Mutating a nanobody against phosphoribosylaminoimidazolesuccinocarboxamide synthase

Target sequence: MVVKKAQPLAIECVVRGYLAGSGWKEYQKQGTVCGVSLPEGLENSSQLPDPIFTPATKAEEGHDENINFDEAVNIVGKNIAEQARELSIELYKRGRDHAAEKGIIIADTKFEFGIFEGELILIERC

Starting nanobody, numbered sequentially along the chain: EVQLVESGGGLVQPGGSLRLSCAASGRTDSTLRMGWYRQAPGKGRELVAGIKVFLGSTGYADSVKGRFTISRDNAKNTLYLQMNSLRPEDTAVYYCAFIPLSSRRLSFNHPDYWGQGTLVTVSS

The predicted pose of the binder on its target:
């Protein structure tokens, strides 16, 4: 018996609410993270004014590579990339608000989406 | 286990106004999106207006833009649809629907919870 399955997108969908790790280092060098311009004067671990979509490739070996939104569009198409960006931010904000009620900070979240019957669906949140 | 009850439907003349309400009860804190849908006689059910709760954005079908307004109250347990400049083609059963975080599709195309509907008739 064959079980039909969603086709995973070829990108990882990461939303950042805080400027930390590789995002902090990229900001220090060029004032942007994954091509997103950010205000001057942010510090390491600063909360961002708005969550940002910082997609990445899925590496076969080692670690994923950060890409900008235009690169994500080239990989999955404009319609899918726009939906994934919006839904990622939407889900991050929900999770952030829920965790904050419990005194927990979520700095970032990684989502995995797929296509099922022509529609975007959430496969996993890490 | 969200329960939705629509109200505010009725008979109204062309050019008139109605305000629909959708009272939600149960576990609403995990709801991601909310919408108003309508089904005219002999037609499929269509999305009229939607809210993306955590983005704070709203959207409308082209046929109702500028005439209808979707909103929530401060308690966030009631969804509204203000319908102005009503036309005979707006005659339909209107449904509210909620899309929870647990939805497989997370999509206005496949809401998980529906009310029973409220009839709106626009006629001379």
């Amino acid at each position: 018996m064959v079980v039909k399955k969603a086709q995973p997108l070829a990108i990882e969908c990461v939303v950042r609410g805080y400027l930390a790790g590789s995002g902090w280092k990229e900001y220090q060098k060029q004032g942007t993270v994954c091509g997103v311009s950010l205000p001057e004067g942010l510090e390491n671990s600063s909360q961002l004014p708005d969550p940002i979509f910082t997609p990445a490739t899925k590496a076969e070996e080692g670690h994923d590579e950060n890409i900008n939104f235009d690169e994500a569009v080239n990989i999955v198409g404009k319609n899918i990339a726009e939906q994934a960006r919006e839904l990622s931010i939407e889900l991050y904000k929900r999770g952030r608000d829920h965790a904050a009620e419990k005194g927990i900070i979520i700095a970032d979240t990684k989502f995995e989406f797929g296509i099922f019957e022509g529609e975007l669906i959430l496969i996993e949140r890490c | 286990e969200v329960q939705l009850v629509e109200s505010g439907g009725g008979l109204v003349q062309p050019g008139g106004s109605l305000r629909l309400s959708c009272a939600a009860s149960g576990r609403t804190d995990s709801t991601l999106r909310m919408g108003w849908y309508r089904q005219a006689p002999g037609k499929g059910r269509e999305l009229v207006a939607g809210i993306k709760v955590f983005l704070g954005s709203t959207g409308y079908a082209d046929s109702v833009k500028g005439r209808f307004t979707i909103s929530r109250d401060n308690a966030k347990n009631t969804l509204y649809l203000q319908m102005n400049s009503l036309r005979p083609e707006d005659t339909a059963v209107y449904y509210c629907a909620f899309i929870p975080l647990s939805s497989r599709r997370l999509s206005f195309n496949h809401p998980d919870y529906w009310g029973q509907g409220t009839l709106v008739t626009v006629s001379s």

All structures and effects on binding described here were computed, and none was measured.

The first variant changed R to S at position 33 in CDR1 and N to Y at position 109 in CDR3. With these installed, the nanobody was predicted to be a far inferior binder. R33 had formed a salt bridge with target E90, while N109 only grazed target E119. The variant could not be placed reliably. Losing the bridge was a plausible cause, though the mutations were not separated.

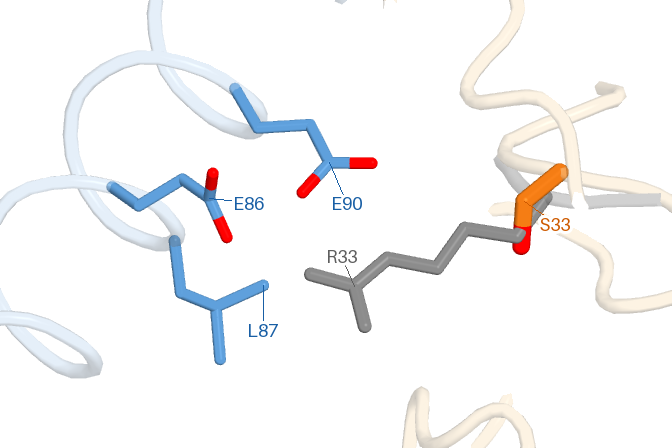
R to S at 33, overlaid on the parent's pose near target E86, L87 and E90, with the old side chain gray, the new one orange and target residues blue. The close-ups each come from a single predicted structure, whose polar contacts are dashed; some don't hold up in repeat predictions, and the text doesn't count them.

The variant with F to Y at position 54 in CDR2 gained predicted affinity. Phenylalanine had rested against target K93 and R94. Tyrosine kept that packing, reached target D97 and hydrogen-bonded to target H98, suggesting that its hydroxyl suited the polar residues along this helix. This became the parent sequence.

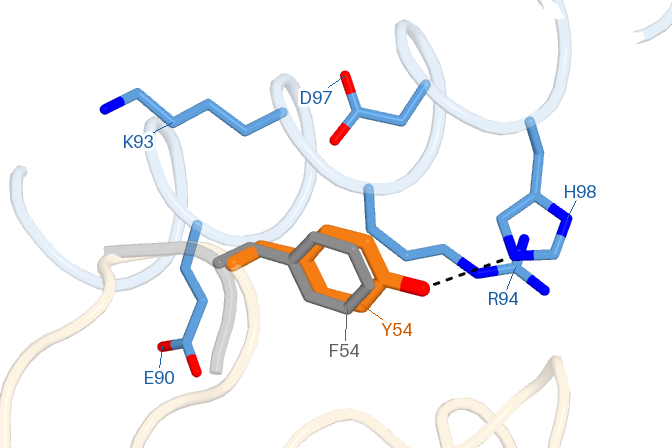
F to Y at 54, with target E90, K93, R94, D97 and H98.

For S to G at position 30 in CDR1, the takeaway was that predicted binding held about steady. Both residues only brushed target R94, so the serine side chain apparently contributed little. The parent sequence was kept.

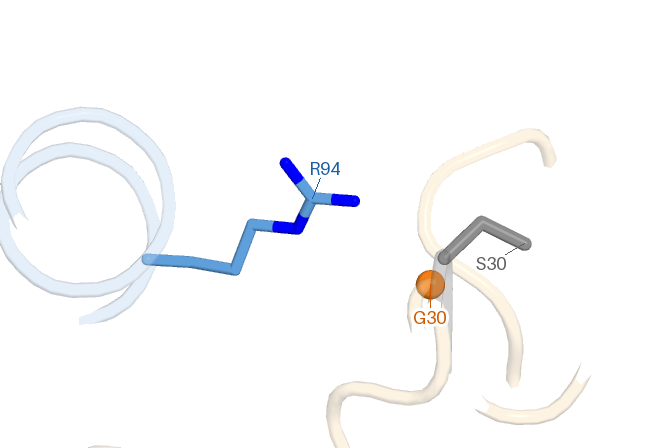
S to G at 30, with target R94.

With L to I at position 55 in CDR2 and R to K at position 105 in CDR3, the nanobody was expected to bind far more weakly. Isoleucine still lay against target E86 and E90 but lost I89. Lysine kept arginine's packing on target F116 and salt bridge to E117, but lost the bridge to E119. Either conservative mutation could have been costly, and both were dropped.

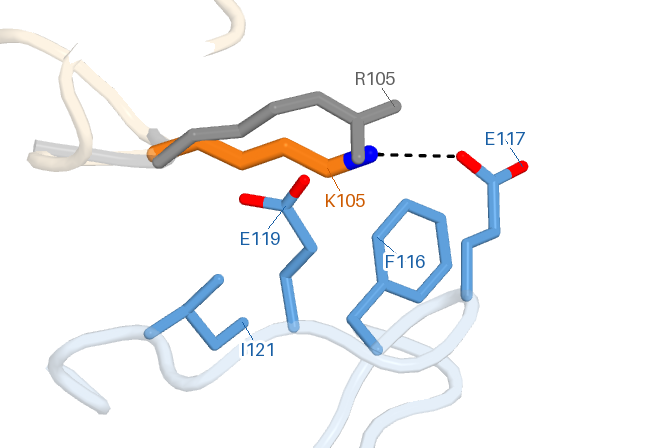
R to K at 105, with target F116, E117, E119 and I121.

The variant with L to Y at position 32 in CDR1 and H to D at position 110 in CDR3 lost much of its predicted affinity. L32 had nestled against target E90, L91 and R94, and H110 lay at the edge of target E119. No dependable pose emerged. Tyrosine may have crowded the helix, or aspartate may have repelled the glutamate.

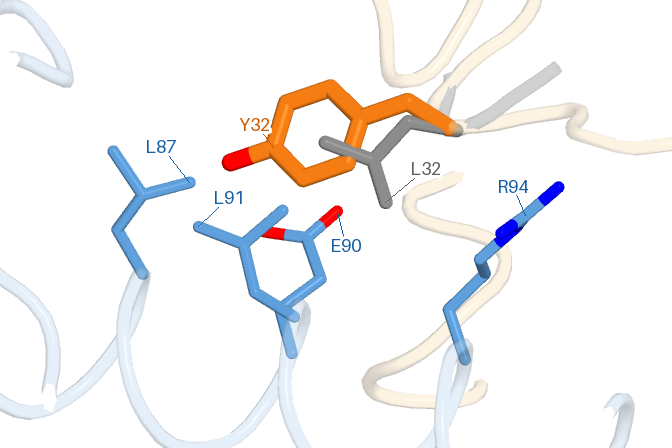
L to Y at 32, overlaid on the parent's pose near target L87, E90, L91 and R94.

For K to N at position 52 in CDR2, predicted binding deteriorated sharply. Lysine had packed against target E86 and formed a salt bridge with it, which the shorter, neutral asparagine could not do. The variant's placement was uncertain, suggesting that this parent sequence relied on the lysine.

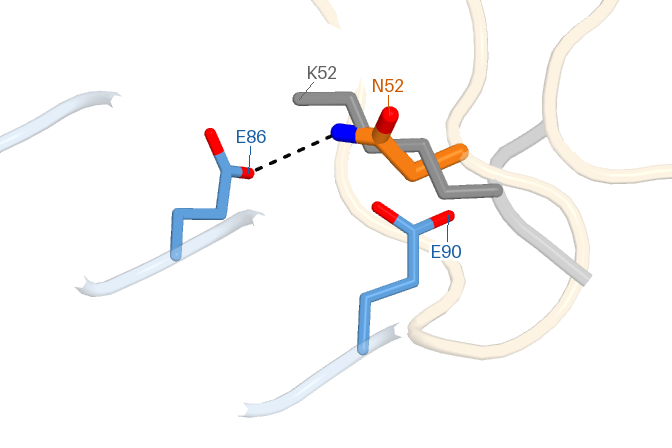
K to N at 52, with target E86 and E90.

With D to M at position 29 in CDR1 and K to W at position 52, the nanobody was modelled as a much poorer binder. D29 had made a backbone hydrogen bond to target H98, and tryptophan put a bulky, neutral ring in place of the charge facing target E86. With no credible pose and both mutations present, neither could be singled out.

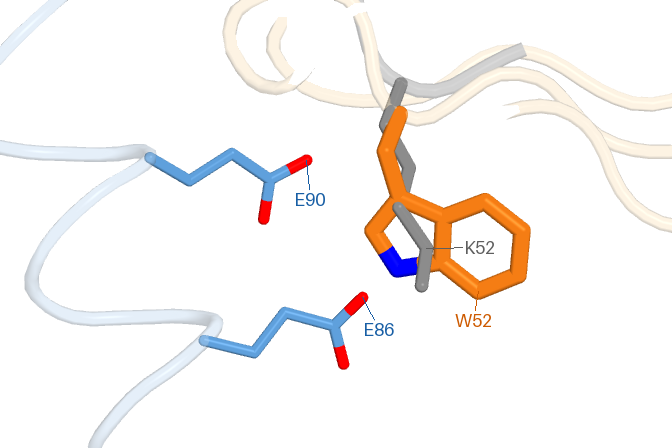
K to W at 52, with target E86 and E90.

The variant with R to E at position 33 and H to T at position 110 fell far in predicted affinity. Its binding position was unresolved. H110 had made only marginal contact with target E119, so the likelier cause was replacing the salt bridge to target E90 with a like charge.

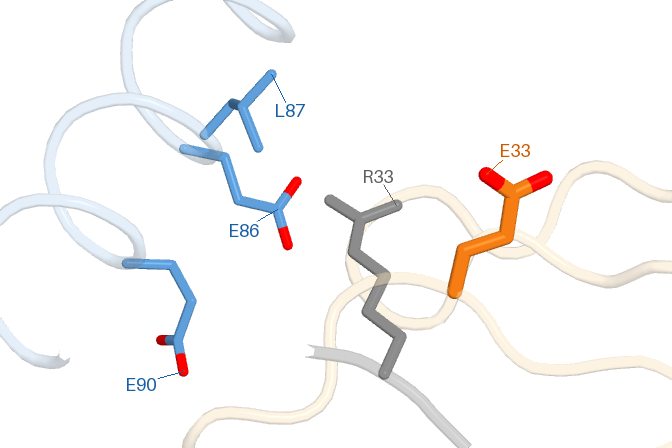
R to E at 33, with target E86, L87 and E90.

For Y to T at position 54, predicted binding deteriorated. Threonine still touched target K93 and R94 but reached neither D97 nor H98. Binder R33 and L55 also lost packing on target E90 and I89, respectively, although binder N109 gained contact with target E119. A hydroxyl apparently needed the ring's reach to be useful here. Y54 stayed.

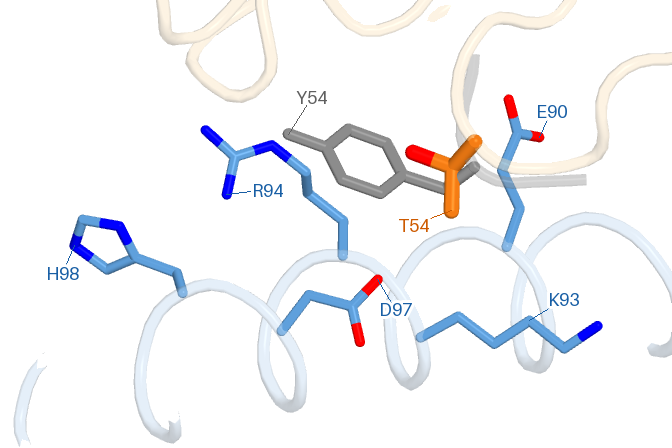
Y to T at 54, with target E90, K93, R94, D97 and H98.

With S to G at position 107 in CDR3, the nanobody was predicted to be an inferior binder. Serine's faint contact with target E119 disappeared, while binder N109 gained a hydrogen bond to that residue. These contacts did not explain the decline; glycine may have made the loop too flexible.

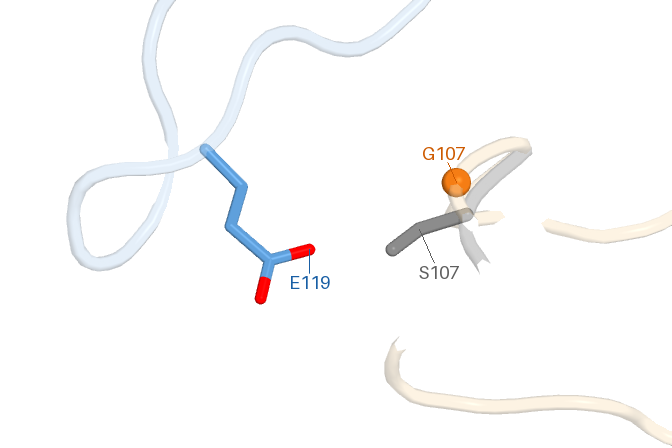
S to G at 107, with target E119.

The variant with R to G at position 105 lost predicted affinity. Arginine's packing on target F116 and salt bridges to E117 and E119 gave way to glancing contact with target L120 and I121. Together with the lysine variant, this suggested that the acidic patch suited arginine's long, broad, charged side chain.

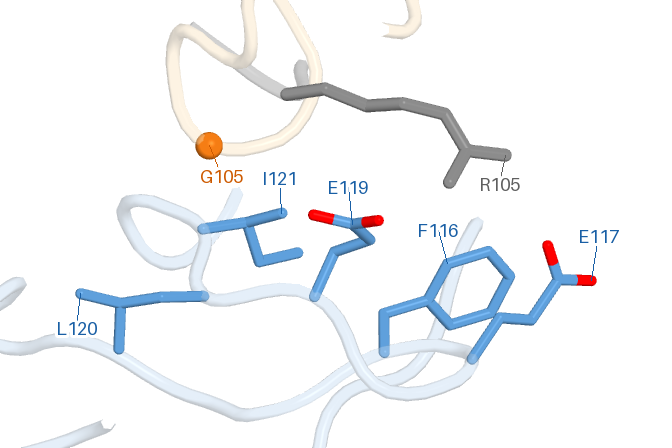
R to G at 105, with target F116, E117, E119, L120 and I121.

For P to D at position 100 and L to P at position 101, both in CDR3, predicted binding improved. Position 100 still made no lasting target contact, and proline leaned on target R94 as leucine had. The differences lay elsewhere: binder S30 and Y54 gained backbone hydrogen bonds with target R94 and K93, respectively, and binder R104 paired backbone to backbone with target L122. Binder R33 lost its packing on target E90 but kept the salt bridge. Shifting the proline may have reshaped the loop and reseated the nanobody. Both mutations joined Y54 in the parent sequence.

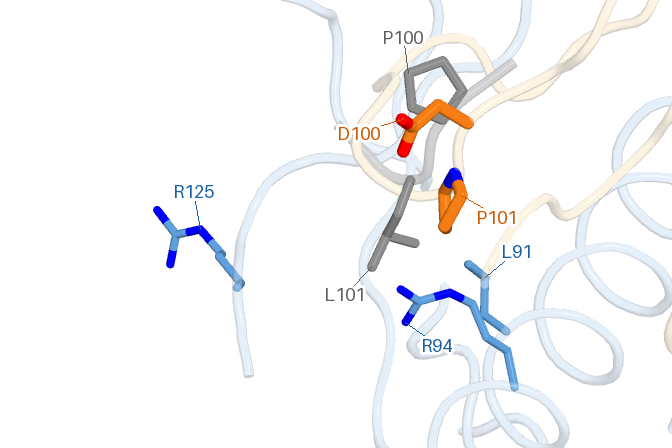
P to D at 100 and L to P at 101, with target L91, R94 and R125.

With S to N at position 30 and R to T at position 33, the nanobody was expected to be a far weaker binder. In the parent sequence, S30 made a backbone hydrogen bond to target R94, and R33 now bridged both target E86 and E90. The variant had no trustworthy pose. Position 30 had tolerated glycine earlier, which pointed tentatively to the missing arginine.

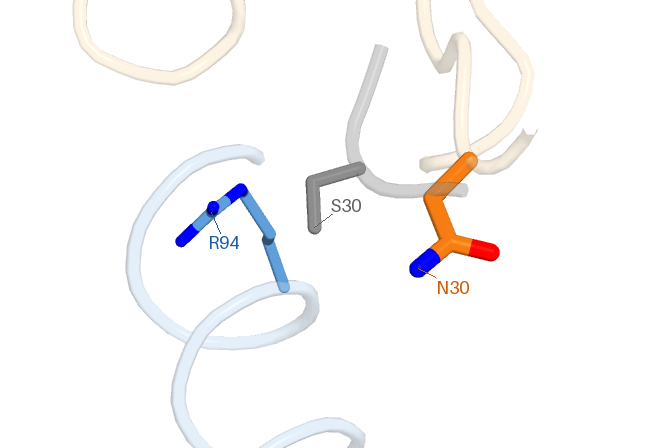
S to N at 30, overlaid on the parent's pose near target R94.

The variant with L to Y at position 55 and L to Y at position 106 in CDR3 suffered a large loss of predicted affinity. L55 had lain against target E86 and E90, and L106 against the hydrophobic patch of target L87, L91 and L122. No convincing complex formed in the prediction. The larger, more polar tyrosine may have fitted poorly at either site.

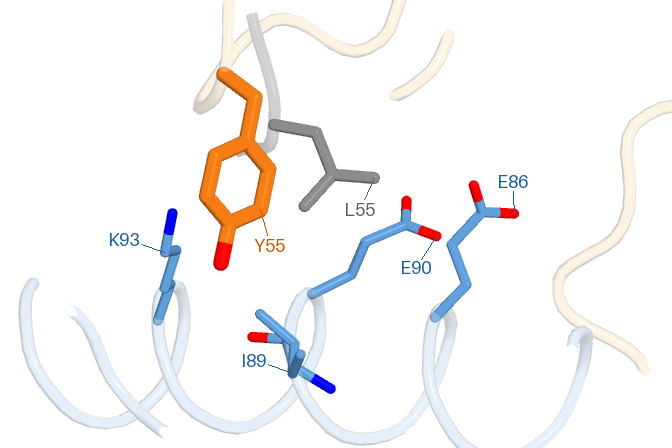
L to Y at 55, overlaid on the parent's pose near target E86, I89, E90 and K93.

For K to S at position 52 and P to A at position 101, predicted binding held roughly steady. Serine gave up the salt bridge to target E86 and hydrogen-bonded to E90. Alanine kept the packing on target R94 and added a backbone hydrogen bond to target R125. Nearby contacts shifted too: binder D29 replaced S30 in bonding to target R94, and binder Y54 lost its packing on target D97 and backbone bond to K93. Gains may have offset losses, and the lysine was evidently replaceable in this combination. The parent sequence was kept.

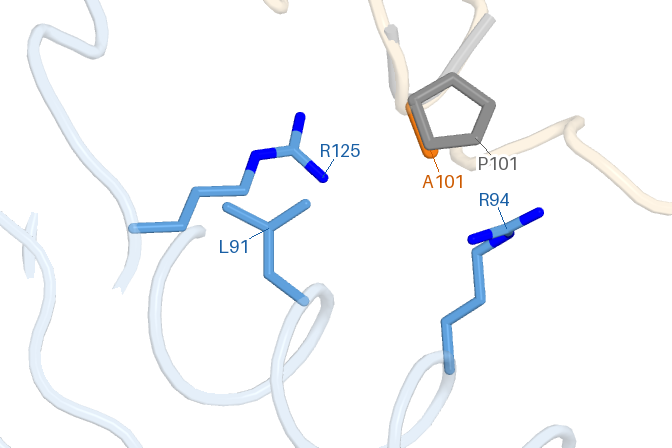
P to A at 101, with target L91, R94 and R125.

With K to N at position 52, now in the parent sequence carrying D100 and P101, the nanobody was predicted to be an inferior binder. Asparagine stayed against target E90 and traded the salt bridge to E86 for a hydrogen bond. Binder L32 lost target R94, and binder Y54 lost its backbone bond to target K93 while regaining its bond to H98. The penalty was milder than before, perhaps because the altered CDR3 helped hold the pose.

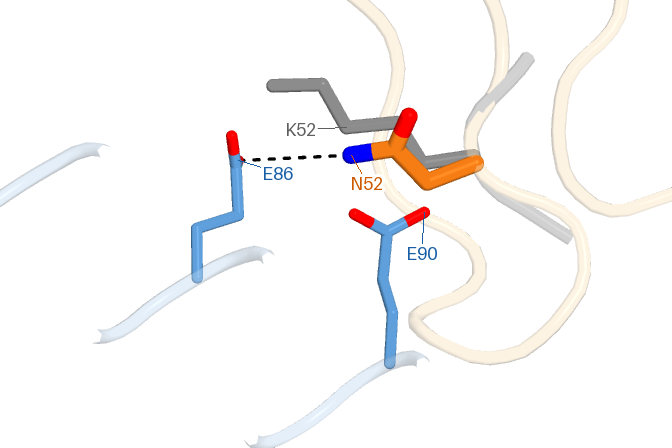
K to N at 52, with target E86 and E90.

The best design carried F to Y at position 54, P to D at position 100 and L to P at position 101. It had a confidently modelled interface and was predicted to bind far better than the starting nanobody.

Final sequence: EVQLVESGGGLVQPGGSLRLSCAASGRTDSTLRMGWYRQAPGKGRELVAGIKVYLGSTGYADSVKGRFTISRDNAKNTLYLQMNSLRPEDTAVYYCAFIDPSSRRLSFNHPDYWGQGTLVTVSS

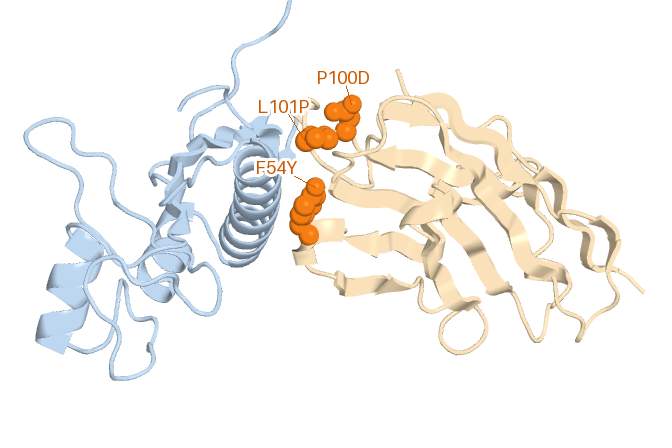
The final complex, with the target pale blue, the binder pale orange and the side chains that differ from the start as orange spheres.

The predictions favored positive charge facing the target's acidic patches: binder R33 and K52 at E86 and E90 on the helix, and binder R105 at E117 and E119. Every variant lacking R33 fared far worse, although each carried another mutation. Lysine beat asparagine at 52, while serine was tolerated alongside A101. At binder position 54, tyrosine did better than phenylalanine or threonine along target K93, R94 and D97.

The predictions also favored keeping binder leucines at 32 and 55 against the helix and at 106 against target L87, L91 and L122, though these were only tested in paired mutations. In CDR3, they favored D100 with P101, a pair that came with backbone bonding between binder R104 and target L122. They disfavored glycine at binder positions 105 and 107, and combinations that put tyrosine in place of the interface leucines or acidic side chains opposite the target's glutamates.